Designing a minibinder against a terminase

The binder covers a largely helical surface of the terminase, where hydrophobic side chains lie among charged and polar ones, and reaches a loop near the end of the target's chain. All structures and outcomes here are computed predictions, and none comes from an experiment.

Target sequence: MAKAKKTYESLSTPDKIEVKKRKIKKLFKDLSSEKMQFAEGLIYQFAVASVTLERLVDEINSGEVIEDFRQGAQTLRRENPALKSYNTTIKSFTALSKSLLDLLPEKTQKQAGEELMNFATKPPGVGGS

Starting binder, a 63-residue design with three helices: SEEERREKRRKAMKELLEIAEKGKVEEFFEAFEEFLREFLKDLPIEELLILGSIYYEQLEKEQ

Structure prediction before any mutation:
């Protein structure tokens, strides 16, 4: 039976941004109020960029890499504009990622990196020994 | 299923990180961009931050 509550995919863009902001803020909950005030601007920008990338991915996956482009009565072949925007947005998005990660204590950064590596290298059902 | 998607993401992540270790920067950029096209919506935000930072570090190597 389908759930009655809204899913993330059905949310408006502003609501999606708020979801991302709340998730990101959990990572920074232990910052001083001064650092958190600074971080809130970066968190907002990261949330916006993250939602933007999701929308671009949707557009890329629904279209072609090279698409027909109509100009008057003629059809031309060109690169999907969403793909070009996606590649550009990734570079700025990763700079935000680095800036946010740098606000965390070095120990926390190392723990997050170790958790990512452990996830990638451990198949399901092998975690305990 | 969710478990199949998670396992698919895990294997793709492993491959992406191996490319980063090899220092094949152009191959990493292509793999990273394709990884996100498939898994961006599945990624916990913590993993996304770490991967973004790794991408940024690879970008610095290209300078």
């Amino acid at each position: 039976m389908a759930k009655a509550k809204k899913t993330y995919e059905s949310l408006s863009t502003p609501d999606k941004i708020e979801v991302k902001k709340r998730k990101i803020k959990k990572l920074f909950k232990d910052l001083s109020s001064e650092k958190m005030q600074f971080a809130e601007g970066l968190i907002y920008q990261f949330a916006v960029a993250s939602v933007t990338l999701e929308r671009l991915v949707d557009e890329i996956n629904s279209g072609e890499v090279i698409e027909d482009f109509r100009q008057g009565a003629q059809t031309l072949r060109r690169e999907n504009p969403a793909l070009k925007s996606y590649n550009t947005t990734i570079k700025s998005f990763t700079a935000l990622s680095k800036s946010l990660l740098d606000l965390l204590p070095e120990k926390t950064q190392k723990q997050a990196g170790e958790e990512l590596m452990n996830f990638a290298t451990k198949p399901p059902g092998v975690g305990g020994s | 299923s969710e478990e199949e998607r998670r396992e698919k993401r895990r294997k793709a992540m492993k491959e992406l990180l191996e490319i980063a270790e090899k220092g094949k920067v152009e191959e990493f950029f292509e793999a990273f961009e394709e990884f996100l096209r498939e898994f961006l919506k599945d990624l916990p935000i913590e993993e996304l931050l770490i991967l973004g930072s790794i991408y940024y570090e690879q970008l610095e190597k290209e300078q």

Every mutation is in the binder, and target residues are marked as such. Each trial is compared with the parent sequence, the best design up to that point, which changes only when a variant ranks higher.

Problem 1. R10 in helix 1 lies against target F119, A120 and P123 and hydrogen-bonds to the backbone of A120. L36 in helix 2 grazes target V57, Y86 and I90. How does R10F+L36N fare?

Solution. It ranks lower. F10 spreads along the target loop without the hydrogen bond, while N36 bonds to target Y86. Losing arginine's bond or placing an amide beside hydrophobic residues could each be responsible.

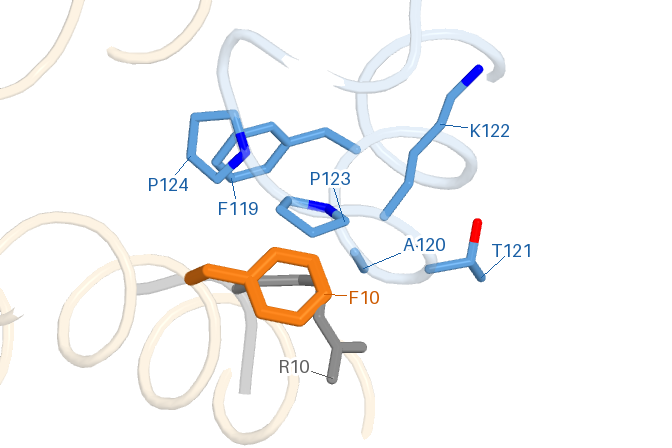
R10F beside target F119 to P124, with the old side chain gray, the new one orange and target residues blue. In every panel, a dashed line is a polar contact in that particular model; the text follows the consensus of the predictions, so the two can differ.

Problem 2. R6 in helix 1 rests on target F119. What does R6V do?

Solution. It is predicted to be harmless. V6 only brushes target F119, and R10 gains a bond to the backbone of target K122. The original contact seems dispensable here.

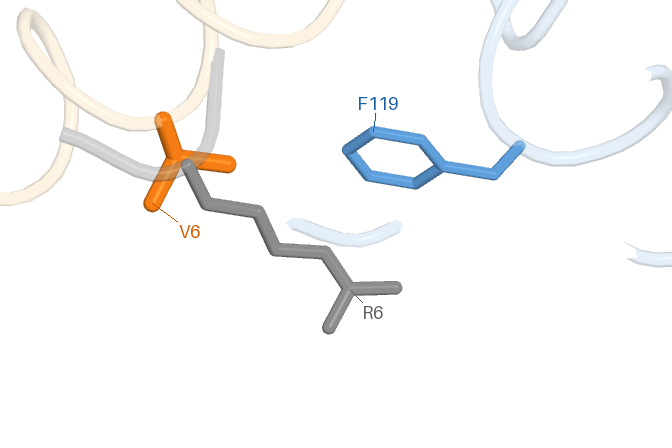
R6V beside target F119.

Problem 3. R37 in helix 2 touches target Y86, and its backbone hydrogen-bonds to target N61 and Y86. L51 in helix 3 meets target L116. What follows from R37M+L51H?

Solution. The variant ranks far lower and cannot be placed reliably on the target. Polar histidine may suit a leucine contact poorly, but the loss of arginine could also matter.

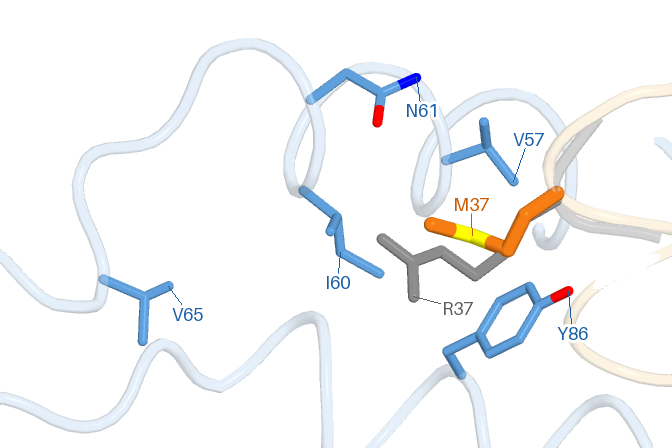
R37M with target V57, I60, N61, V65 and Y86.

Problem 4. L48 in helix 3 touches target F46 and F93. How does L48Q compare?

Solution. The ranking hardly moves. Q48 keeps the contact with target F93 and hydrogen-bonds to target S50, which may offset the lost contact with target F46.

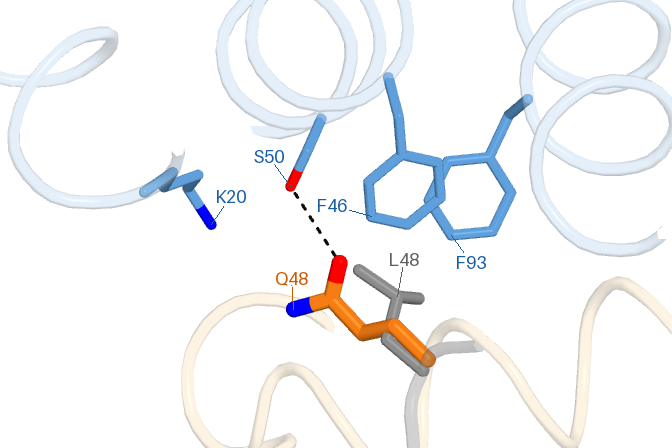
L48Q with target K20, F46, S50 and F93.

Problem 5. M13 in helix 1 sits against target L116 and A120. What is the effect of M13F?

Solution. It is predicted to weaken binding. F13 touches the same residues, but R9 loses target F119 and K14 loses target A120. The rigid ring may hold helix 1 away from the surface.

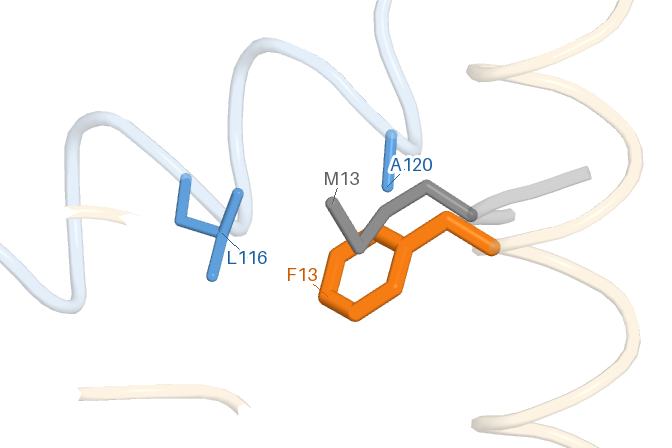
M13F with target L116 and A120.

Problem 6. E2 in helix 1 has no lasting target contact. K41 in helix 2 touches target E9 and E54 and forms salt bridges with target E9 and D58. How does E2S+K41R rank?

Solution. It ranks higher and becomes the parent sequence. S2 also stays clear of the target, and R41 keeps lysine's partners. Arginine's broad charged group may bridge the acids better, though this trial cannot separate the mutations.

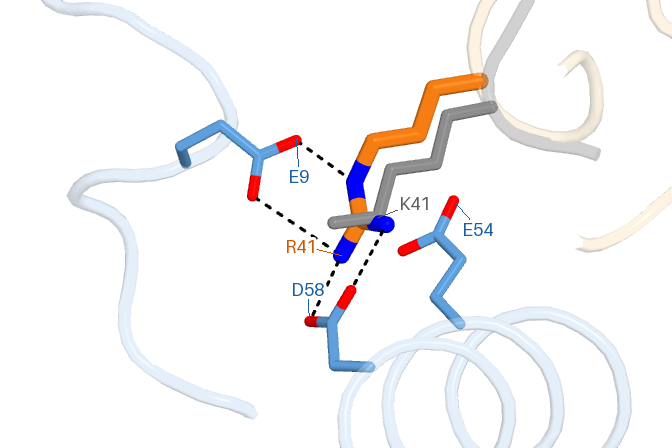
K41R with target E9, E54 and D58.

Problem 7. F32 in helix 2 contacts target I90. What happens with F32Y?

Solution. The modelled interface improves, and Y32 is carried forward. It touches target T94 as well as I90, and the backbone of E33 regains a bond to target Y86. The hydroxyl probably suits the border between hydrophobic and polar surface, although it makes no evident hydrogen bond.

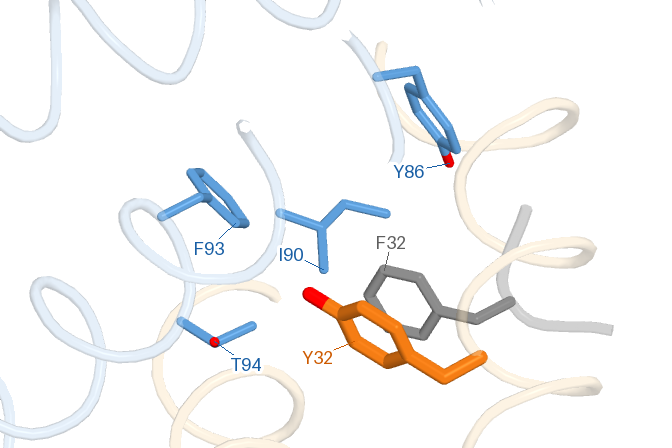
F32Y with target Y86, I90, F93 and T94.

Problem 8. R6 now touches target F119 and bonds to the backbone of target S129. S53 in helix 3 touches target K98 and bonds to the backbone of target S97 and K98. What does R6K+S53A do?

Solution. It is predicted to be very harmful. K6 stays on target F119 and A53 on target K98, but their hydrogen bonds vanish. The earlier tolerance of R6V points toward the missing serine hydroxyl, without proving it.

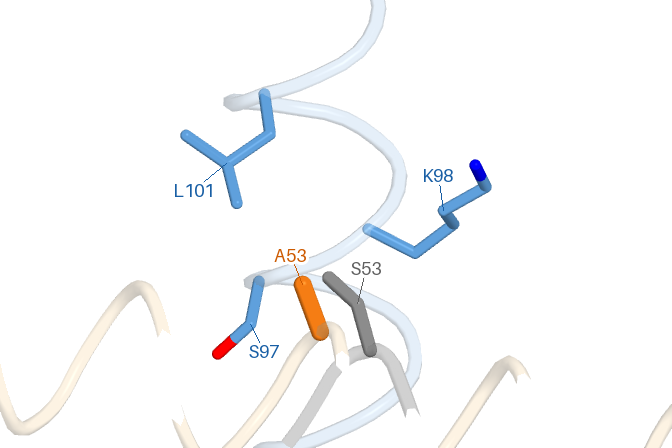
S53A with target S97, K98 and L101.

Problem 9. R41 touches target E9 and E54 and pairs with the charges of target E9 and D58. How does R41K fare?

Solution. It ranks far lower. K41 keeps the salt bridges but lies less closely against target E9, a small change for so large a drop. This isolated reversal suggests that arginine contributed to the gain from E2S+K41R.

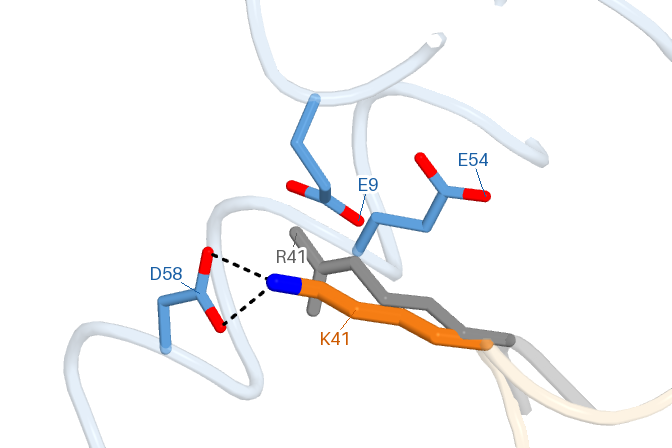
R41K with target E9, E54 and D58.

Problem 10. M13 touches target L116 and A120, and E47 in helix 3 also meets target L116. What comes of M13I+E47Q?

Solution. The pair is predicted to strengthen binding, and both mutations join the parent sequence. I13 contacts target L116 and F119, while Q47 stays on target L116. Compact isoleucine may fit better, and glutamine removes a negative charge near target E115. Either could explain the gain.

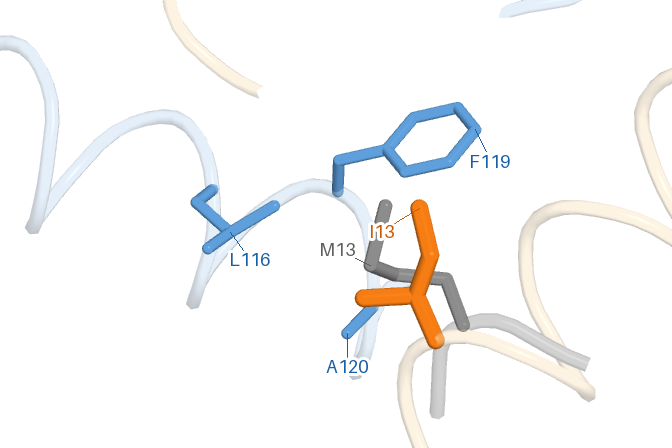
M13I with target L116, F119 and A120.

Problem 11. L40 in helix 2 lies against target L53 and E54, and L48 against target F93. How does L40I+L48F compare?

Solution. The modelled interface deteriorates. I40 adds target V57 and F48 keeps target F93, but S53 loses its bonds to the target backbone. The altered shapes may disturb the seating of helix 3.

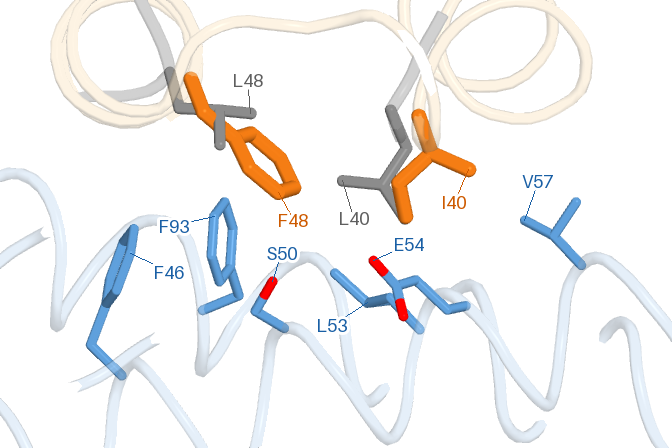
L40I+L48F with target F46, S50, L53, E54, V57 and F93.

Problem 12. R37 touches target Y86 and bonds to it through its own backbone. What does R37K do?

Solution. The ranking is essentially unchanged. K37 still rests on target Y86, though the bond is absent. Either long, basic side chain appears adequate.

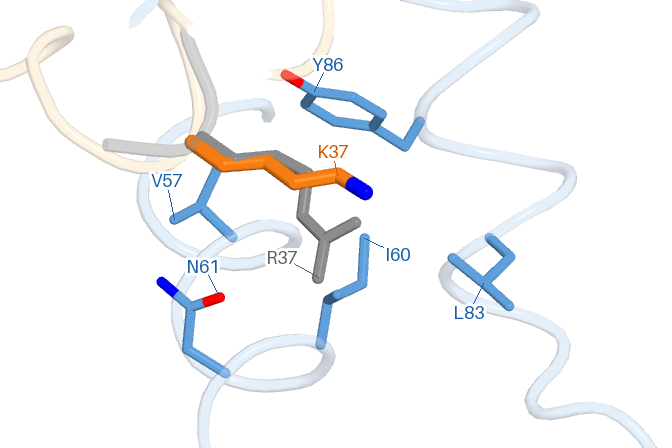
R37K with target V57, I60, N61, L83 and Y86.

Problem 13. E33 in helix 2 touches target I90. Its backbone bonds to target Y86, as does that of R37, which also leans on that ring. How does E33R+R37K rank?

Solution. It ranks about level with the parent sequence. Both backbone bonds survive, R33 touches target Y86 and I90, and K37 touches target V57, I60 and Y86. The charge reversal is probably tolerated because position 33 bonds through its backbone.

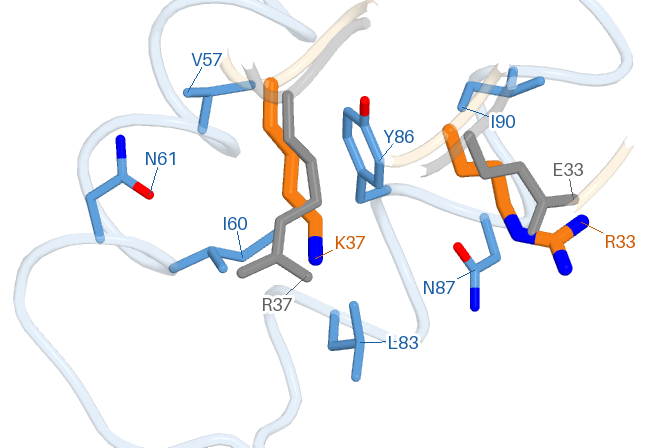
E33R+R37K with target V57, I60, N61, L83, Y86, N87 and I90.

Problem 14. L48 contacts target F93. What does L48F do alone?

Solution. It is predicted to be harmful. F48 reaches target S50, L53 and F93, but L36 loses target F93 and I50 loses target L101. Since glutamine was tolerated here, the ring's bulk is the likely difficulty, and it may explain the result of L40I+L48F too.

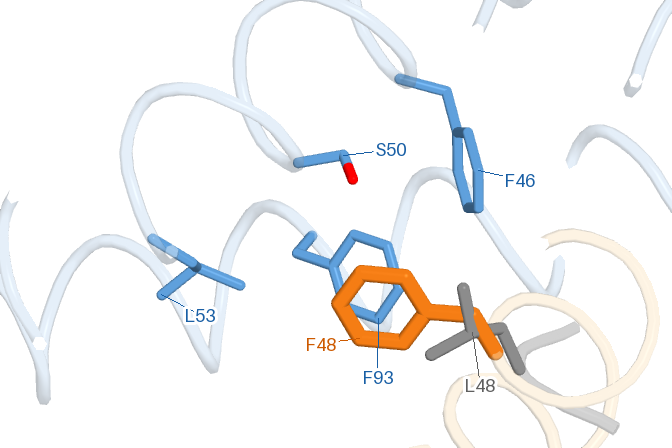
L48F with target F46, S50, L53 and F93.

Problem 15. L51 rests on target L116. What is the effect of L51I?

Solution. It is predicted to be harmless. I51 keeps that contact, presumably because it offers a hydrophobic surface of similar size.

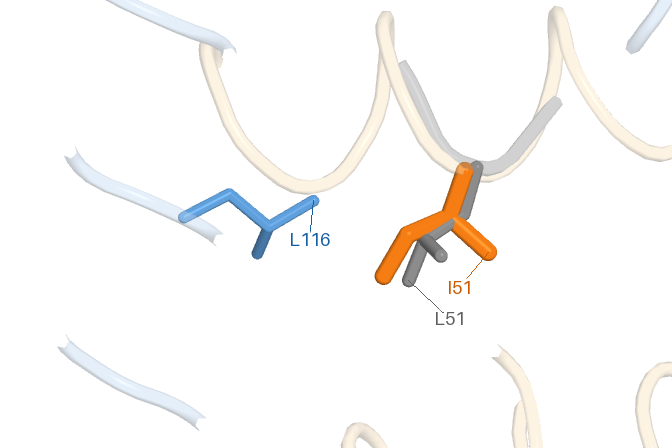
L51I beside target L116.

Problem 16. L17 in helix 1 touches target L116 and M117. How does L17M fare?

Solution. The modelled interface is about as good as before. M17 meets the same residues, suggesting that either aliphatic side chain can cover this patch.

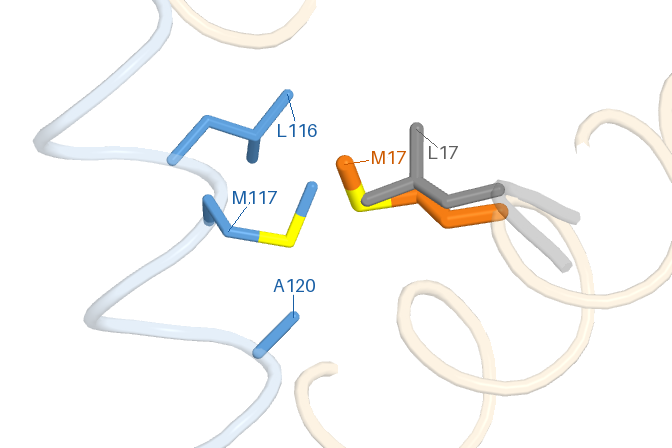
L17M with target L116, M117 and A120.

Problem 17. Y32 lies against target T94, and Q47 against target L116. What follows from Y32L+Q47R?

Solution. The pair ranks lower. R47 touches target L116 and F119, while L32 merely grazes target I90, and both L36 and Y55 lose hold of that residue. Leucine may be too short to replace tyrosine, but the arginine could share responsibility.

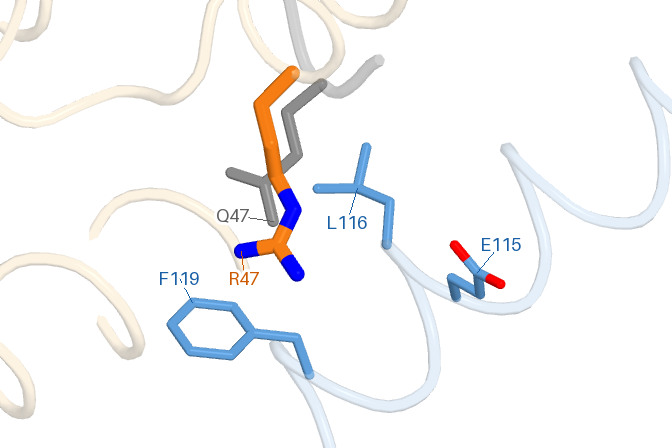
Q47R with target E115, L116 and F119.

Problem 18. E7 in helix 1 touches target P124. L49 in helix 3 sits among target F46, S97, L100 and L101. What does E7V+L49Q do?

Solution. It ranks far lower, and no dependable binding arrangement emerges. Burying an amide in this mostly hydrophobic pocket is a plausible cause, though neither mutation was tried alone.

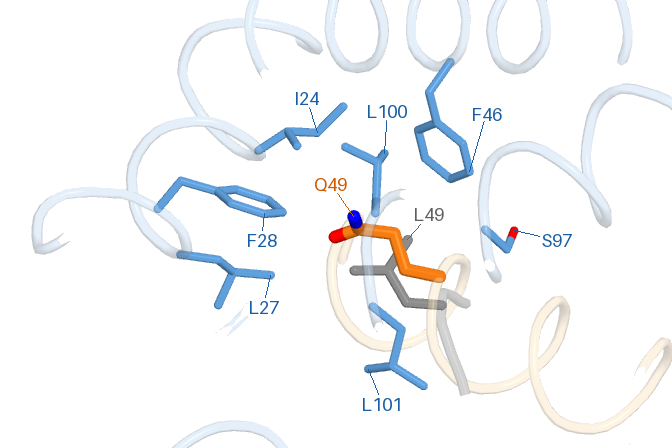
L49Q laid onto the parent sequence's pose, with target I24, L27, F28, F46, S97, L100 and L101.

Problem 19. R41 touches target E9 and E54 and forms salt bridges with target E9 and D58. How does R41I compare?

Solution. It is predicted to weaken binding greatly. I41 touches target V57, the salt bridges disappear and the binder shifts, parting I13 from target L116. A short, uncharged side chain apparently cannot anchor helix 2 at the acidic patch.

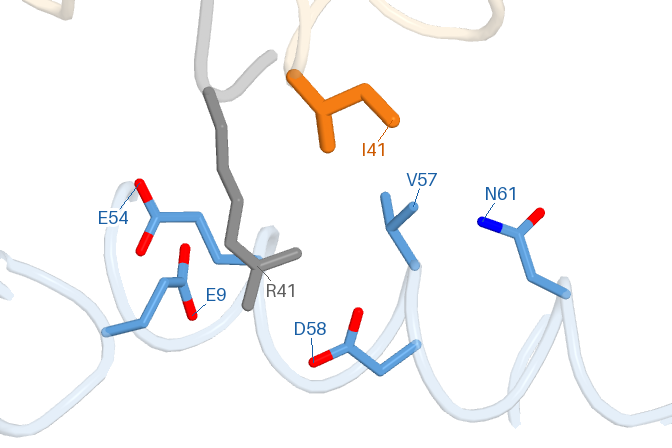
R41I with target E9, E54, V57, D58 and N61.

The best design overall comes from trial 10 and carries E2S+M13I+F32Y+K41R+E47Q. It ranks far higher than the start, and its interface is predicted with confidence.

Final sequence: SSEERREKRRKAIKELLEIAEKGKVEEFFEAYEEFLREFLRDLPIEQLLILGSIYYEQLEKEQ

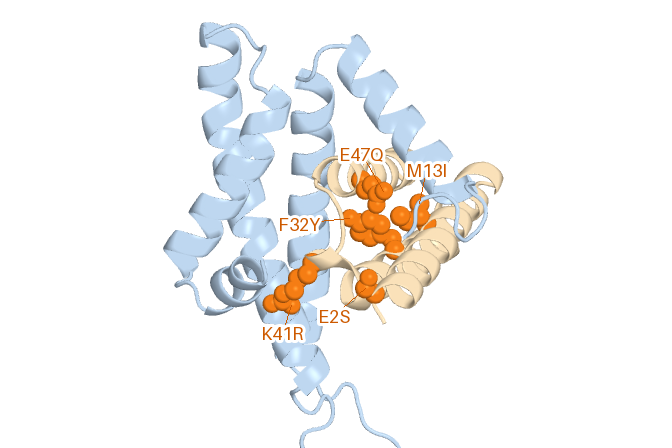
The final complex, with the target pale blue, the binder pale orange and side chains that differ from the start as orange spheres.

The predictions most clearly favor arginine at binder position 41, facing target E9, E54 and D58, and tyrosine at 32, beside target I90 and T94. They also favor aliphatic side chains at 13, 17 and 51 around target L116, and a moderately sized residue at 48 against target F93. On evidence from paired mutations only, they favor isoleucine at 13 with glutamine at 47, leucine at 49 in the pocket by target F46 and L100, and serine at 53 for bonding to the target backbone.

Binder positions 6, 33 and 37 show some latitude. The predictions argue against phenylalanine at 13 or 48, lysine or isoleucine at 41 and, more tentatively, polar replacements at 36, 49 and 51.